The binder covers a surface made up of the target's N-terminal segment, nearby strands and loops, and a helical stretch rich in basic side chains. The target is a STAS domain-containing protein from Balneolaceae, possibly just one domain of it, and the binder is a nanobody, numbered sequentially along its chain. All structures and binding outcomes here are computed, not measured.

Target sequence: MNIIDTHKEGQVLSVTIHSHFNLRTKNKIESRLTPGINKLTINLINCNFIDSEGVIFLHEWLKSGNDLLLKKPPPIFFEILEILELDDLWDLENIIIN

Starting nanobody: QVQLQESGGGLVQAGGSLRLSCAAAGRTDSIDEMGWFRQAPGKEREFVGTMVLSGGTTYYADSVKGRFIISRDNAKNTVYLQMNSLKPEDTAVYYCAAEVYDEDTDDYDDYWGQGTQVTVSS

Each step alters the working design, meaning the best one so far, and is compared with it.

## Step 1: CDR2 and CDR3

Q: What does V52E+T57S+D104E+Y108E do to the starting nanobody?

A: Predicted binding is weaker, so the starting sequence remains the working design. In CDR3, Tyr108 rests against the target's helical Arg24 and hydrogen-bonds to it. Glu108 forms a salt bridge with Arg24 instead and also reaches Lys28. The other substituted positions make no lasting target contact before or after. The new charge pairing looks suitable, so the contacts do not explain the decline.

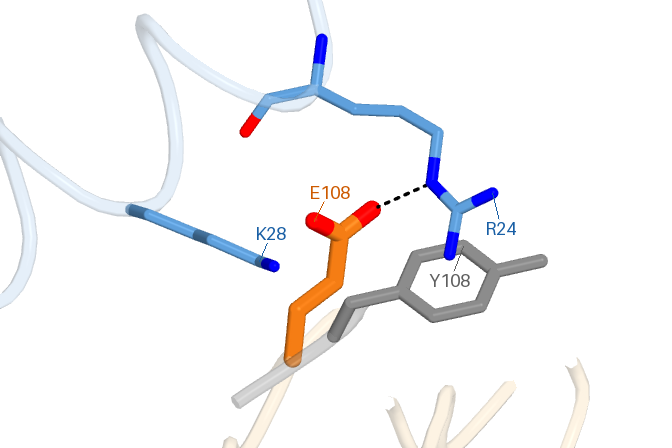
Y108E beside target Arg24 and Lys28, with the old side chain gray, the new one orange and target residues blue. In every panel, a dashed line is a polar contact in that particular model; the description keeps to bonds found in a majority of the models.

## Step 2: Position 110

Q: How does D110H fare?

A: The modelled interaction gets much weaker, and the substitution is dropped. Asp110 in CDR3 lies against the target's Ile3 and Lys28, hydrogen-bonds to the Ile4 backbone and forms a salt bridge with Lys28. With histidine, the binder cannot be placed reliably. A bulkier, largely uncharged ring probably cannot stand in for the carboxylate.

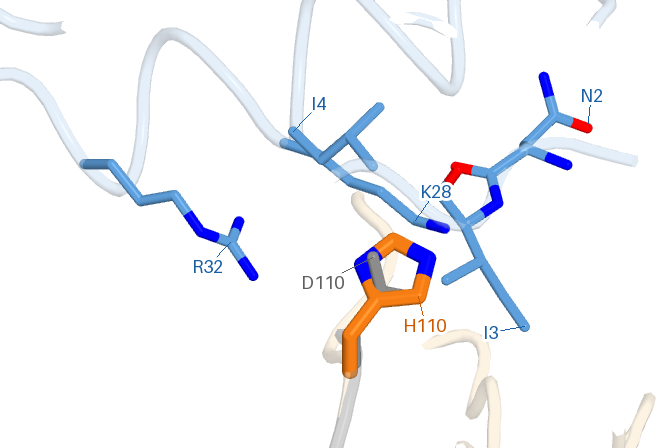
D110H laid onto the earlier pose, near target Ile3, Ile4 and Lys28.

## Step 3: CDR1 and CDR2

Q: What comes of E33D+G55S?

A: The pair underperforms in silico and is set aside. Glu33 in CDR1 sits against the target's Met1. The shorter Asp33 keeps that contact and adds a hydrogen bond to the Met1 backbone, while position 55 in CDR2 stays off the target. Nothing in these contacts accounts for the loss.

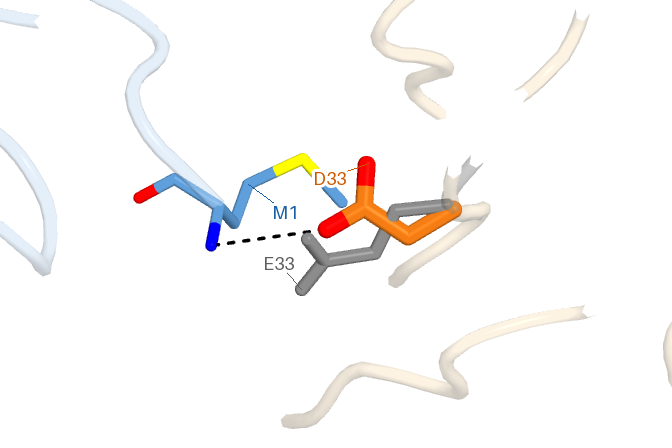
E33D at target Met1, with the old binder laid onto the new pose.

## Step 4: Positions 99 and 107

Q: What is the effect of E99D+D107F?

A: Predicted binding is stronger, and this becomes the working design. In CDR3, Asp99 keeps the salt bridges that Glu99 makes with target Arg24 and Lys28, along with the Ile3 contact, though it no longer nestles against the basic side chains. Asp107 only grazes target Asn27, and Phe107 finds no consistent partner. The binder's Tyr108 gains contact with Lys28. A shorter acid may fit this site better, but either substitution could be responsible.

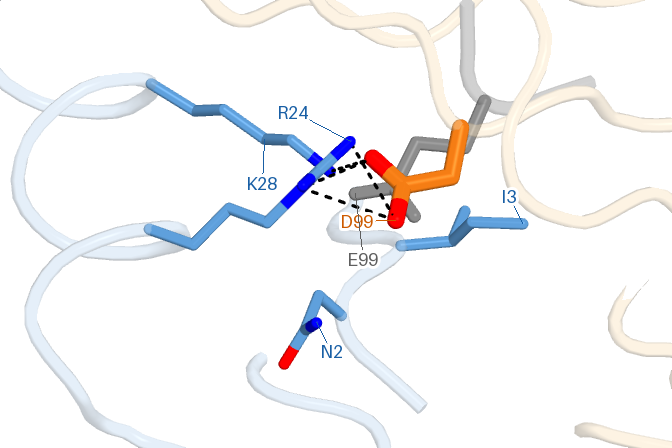
E99D among target Asn2, Ile3, Arg24 and Lys28.

## Step 5: Positions 109 and 110

Q: How does the calculation treat D109Q+D110I?

A: It strongly disfavors the pair, which is discarded. In the working design, these CDR3 aspartates form salt bridges with the target's helix, Asp109 with Arg32 and Asp110 with Lys28. The variant has no dependable pose. Removing negative charge opposite a basic surface is a likely cause, although the share due to position 109 is unknown.

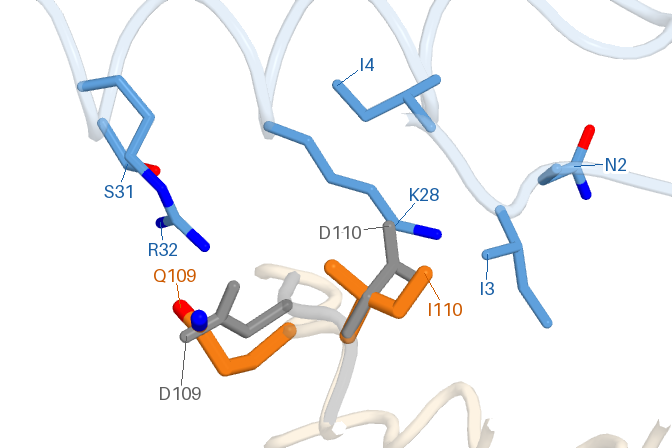
D109Q+D110I laid onto the earlier pose, near target Ile3, Ile4, Lys28 and Arg32.

## Step 6: Position 105

Q: What happens with T105R?

A: It is expected to enhance affinity and joins the working design. Thr105 in CDR3 has no regular target contact, whereas the longer Arg105 just brushes Ser31 on the target's helix. The binder's Tyr108 loses its contact with Lys28. The gain belongs to this substitution alone, but so faint a touch hardly explains it.

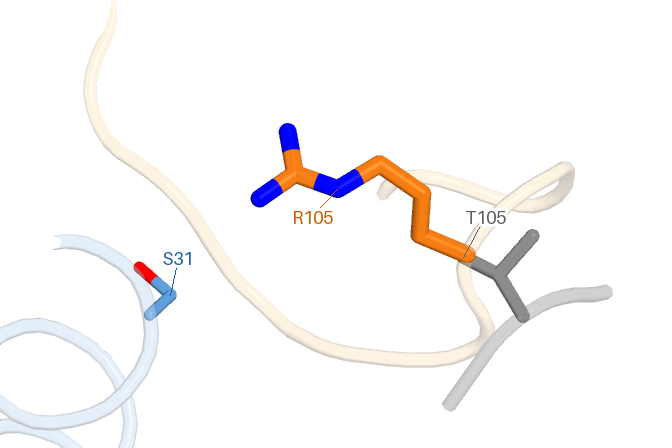
T105R next to target Ser31.

## Step 7: Position 103

Q: What does E103Y change?

A: Predicted binding stays about the same, so Glu103 is retained. Neither glutamate nor tyrosine at this CDR3 position engages the target, which probably explains why trading a charge for an aromatic ring matters so little.

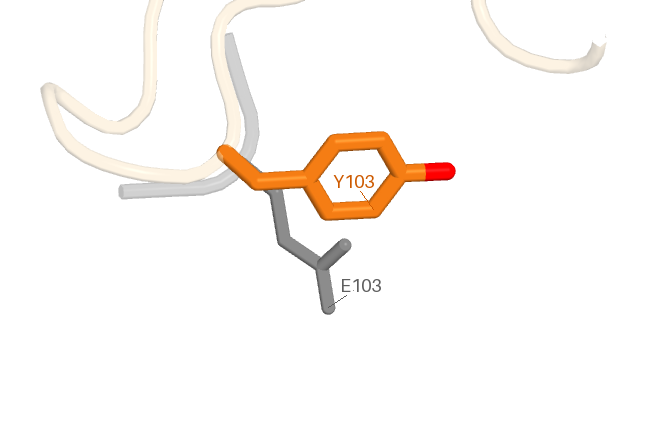
E103Y, with no target residue close enough to be drawn.

## Step 8: CDR2 and CDR3

Q: Where does T50I+D99Y+R105K+Y108F lead?

A: The set underperforms badly in silico and is not kept. Beforehand, Thr50 in CDR2 touches target Met1, Arg105 skims Ser31, Tyr108 leans on Arg24, and Asp99 pairs with Arg24 and Lys28. Afterward, no trustworthy pose emerges. Putting a large neutral ring in place of the acid at 99 is a plausible cause, though it is not tested alone.

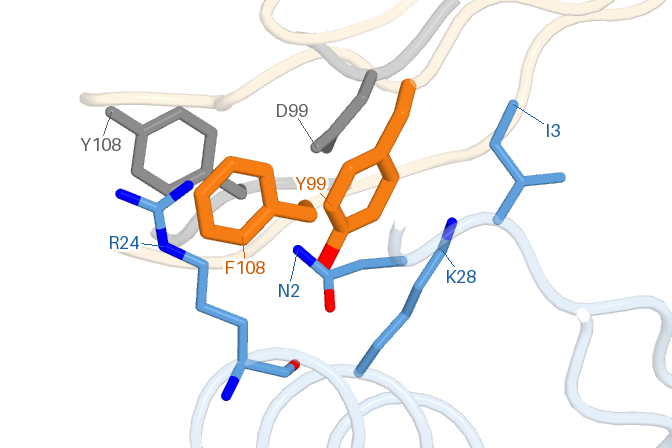
D99Y+Y108F with target Asn2, Ile3, Arg24 and Lys28.

## Step 9: CDR1 and CDR2

Q: What follows from S30G+T50I+L53W+T57S?

A: The modelled interaction gets stronger, and all four substitutions enter the working design. Only position 50 meets the target, where isoleucine, like threonine, lies against Met1. Its fully nonpolar side chain may suit methionine better. Elsewhere, the binder's Glu33 gains a hydrogen bond to the target's Asn2 backbone, and Phe107 settles against Asn27. The credit cannot be assigned to any one substitution.

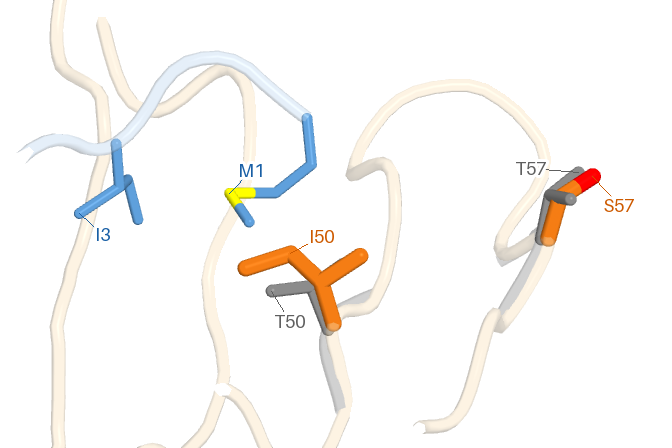
T50I+T57S with target Met1 and Ile3.

## Step 10: CDR1 and CDR3

Q: How does E33S+D99I+F107L+D110E compare with the working design?

A: Predicted binding is far weaker, and the variant is dropped. The binder adopts a different pose, giving up these positions' contacts with the target's N-terminal segment and basic helix. Ile99 and Glu110 now lie against target Ile83, Ser33 grazes Ser52, and Leu107 skims Ile76 and Glu79. Losing the acid at 99 and lengthening the one at 110 may together undo the original fit.

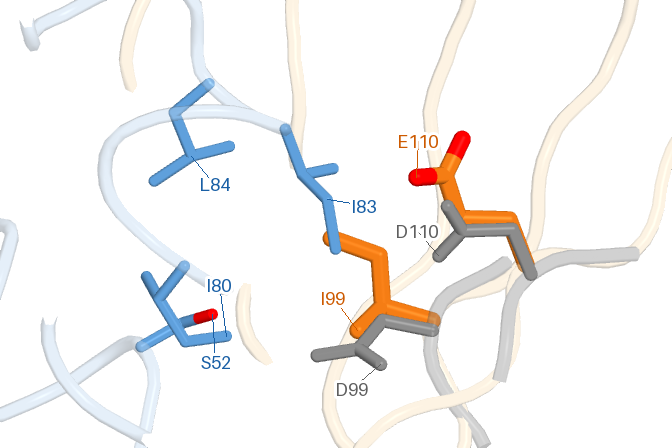
D99I+D110E near target Ser52, Ile80, Ile83 and Leu84, with the old binder laid onto the new pose.

## Step 11: All three CDRs

Q: What is the result of E33D+G55S+D99E+F107Y?

A: The combination is expected to reduce affinity and is left behind. Glu99 preserves the salt bridges with target Arg24 and Lys28 and touches more of its surroundings. However, Asp33 lacks the Asn2 backbone bond and only brushes Met1 and Ile3, while Tyr107 loses the contacts Phe107 has with Asn27 and Ser31. Position 55 stays clear of the target. The binder's Ala97 also loses touch with Ile3, and Trp112 with Asp5, suggesting a looser fit overall.

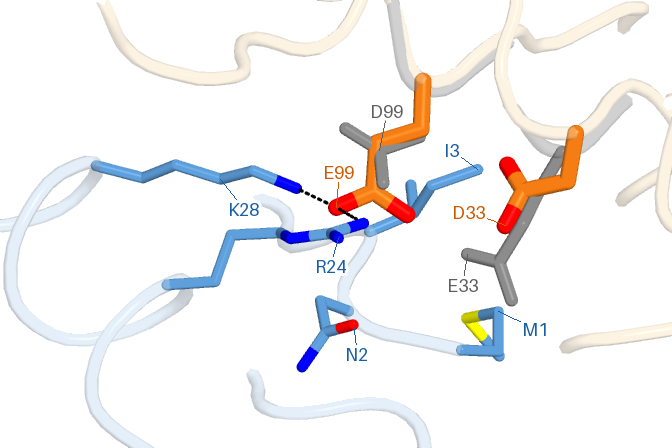
E33D+D99E with target Met1, Asn2, Ile3, Arg24 and Lys28.

## Step 12: CDR1 and CDR3

Q: What does E33Y+A97L+Y108L+D109N bring?

A: It is heavily disfavored by the calculation, and the working design stands. The original residues meet the target at Met1 and Asn2 (Glu33), Ile3 (Ala97), Arg24 (Tyr108) and Arg32 (Asp109). The variant's placement is too uncertain to give contacts. Larger side chains at 33 and 97 could crowd the target's N-terminus, and Asn109 cannot form a salt bridge, but these effects are not separated.

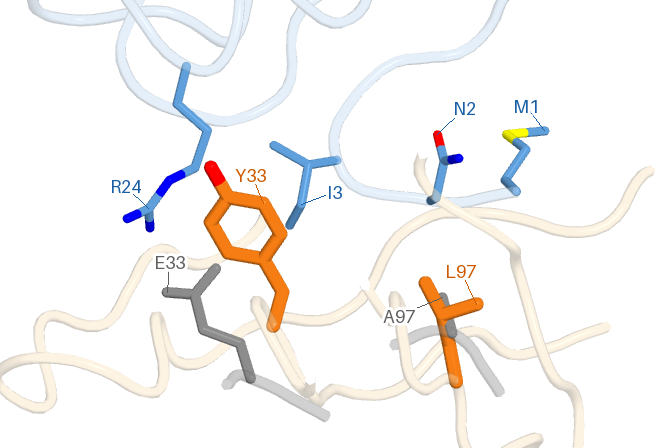
E33Y+A97L with target Met1, Asn2, Ile3 and Arg24.

## Step 13: Positions 108 and 110

Q: What happens with Y108F+D110F?

A: The modelled interaction weakens sharply, so neither substitution is kept. No reliable pose is found. Phe108 retains a ring that could lie against target Arg24, but Phe110 has no carboxylate to offer Lys28 or the Ile4 backbone. Given step 2, position 110 is the likelier source of the loss.

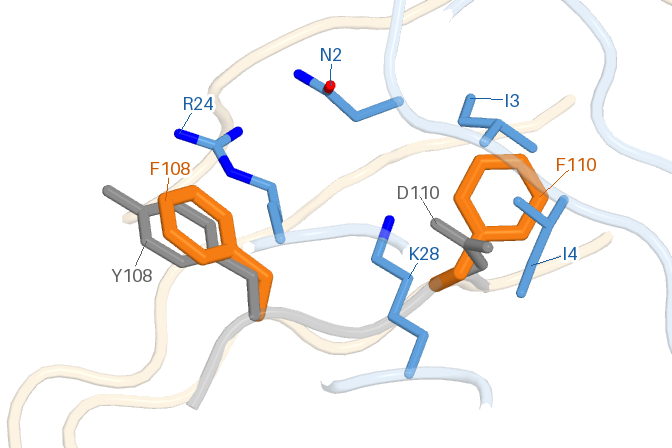
Y108F+D110F laid onto the earlier pose, near target Ile3, Ile4, Arg24 and Lys28.

## Step 14: Position 110

Q: How does D110G turn out?

A: Predicted binding is much weaker, and Asp110 stays. Gly110 holds none of the aspartate's contacts with target Ile3, Ile4 and Lys28. The binder's Asp99 also loses its salt bridge with Arg24, and Phe107 leaves Asn27. Since glycine adds no bulk, crowding cannot be the whole story at 110. The aspartate itself appears to anchor CDR3.

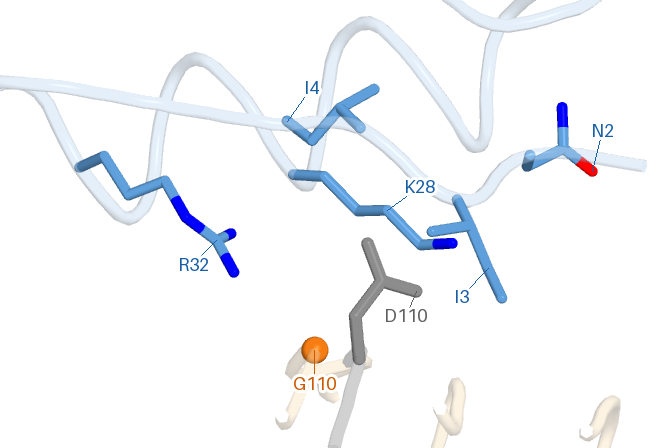
D110G near target Ile3, Ile4 and Lys28.

## Step 15: Position 108

Q: What is the effect of Y108G?

A: The calculation sees little difference, and Tyr108 is retained. Where tyrosine leans on target Arg24, glycine makes only glancing contact with Arg24 and Lys28. The binder's Tyr101, also in CDR3, now lies against Arg24 and may compensate for the missing ring.

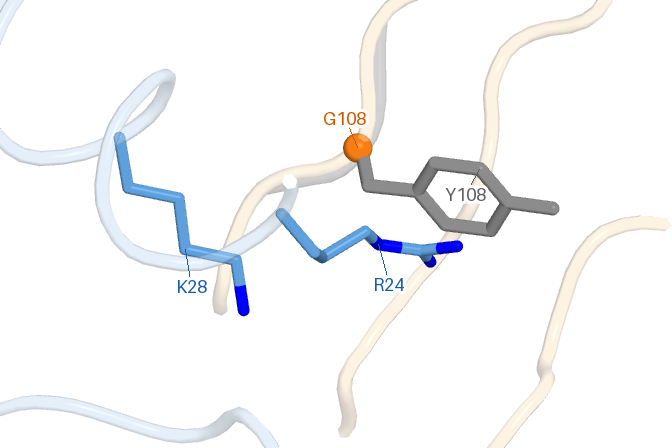
Y108G beside target Arg24 and Lys28.

## Step 16: CDR1 and CDR3

Q: What comes of D32T+D99T+F107Y+Y108N?

A: It is expected to reduce affinity greatly and is discarded. In the working design, Asp32 in CDR1 and Asp99 form salt bridges with target Arg24, with Asp99 also pairing with Lys28. Phe107 and Tyr108 rest on the same helical surface. The variant yields no credible pose, perhaps because neutral threonines leave those positive charges unmatched, though no substitution is isolated.

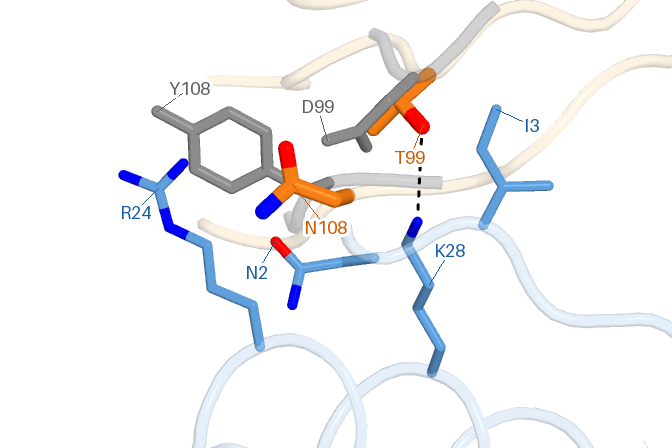
D99T+Y108N with target Asn2, Ile3, Arg24 and Lys28.

## The resulting design

The best design overall comes from step 9 and carries S30G+T50I+L53W+T57S+E99D+T105R+D107F. It far outperforms the starting nanobody in silico, and its interface is modelled with confidence.

Final nanobody: QVQLQESGGGLVQAGGSLRLSCAAAGRTDGIDEMGWFRQAPGKEREFVGIMVWSGGSTYYADSVKGRFIISRDNAKNTVYLQMNSLKPEDTAVYYCAADVYDEDRDFYDDYWGQGTQVTVSS

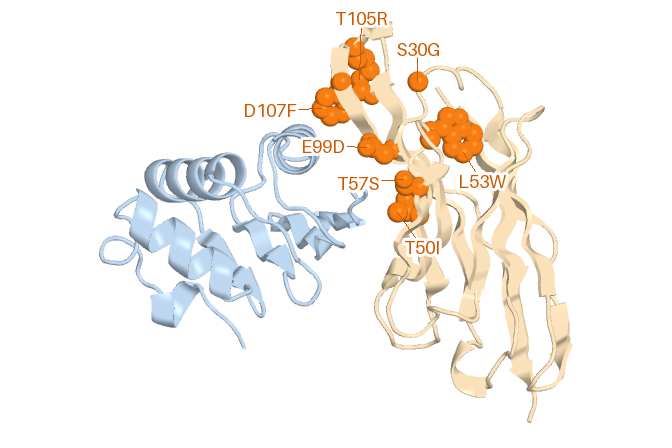
The whole final complex, with the target pale blue, the binder pale orange and side chains that differ from the start as orange spheres.

## What this target wants

The predictions favor acidic side chains facing the target's basic helix: binder Asp32 at Arg24, Asp99 at Arg24 and Lys28, Asp109 at Arg32, and Asp110 at Lys28 and the Ile4 backbone. The evidence is firmest for Asp110, where single substitutions sharply weaken predicted binding. The other acids are changed only alongside further substitutions.

Around the target's Met1 and Ile3, the favored design offers mostly nonpolar surface from Ile50, Ala97 and framework Phe37, Phe47 and Trp112, with Glu33 bonding to the Asn2 backbone. Framework Glu44 hydrogen-bonds to target Thr16 and Asn43, and Arg45 pairs with Asp5, though no framework position is varied. Near the helix, the predictions favor Arg105 and, with less certainty, Phe107. Position 103 tolerates tyrosine, and 108 tolerates glycine.

The calculations argue against replacing Asp110, against combinations that remove the negative charge at 99, and against pairing E33D with G55S.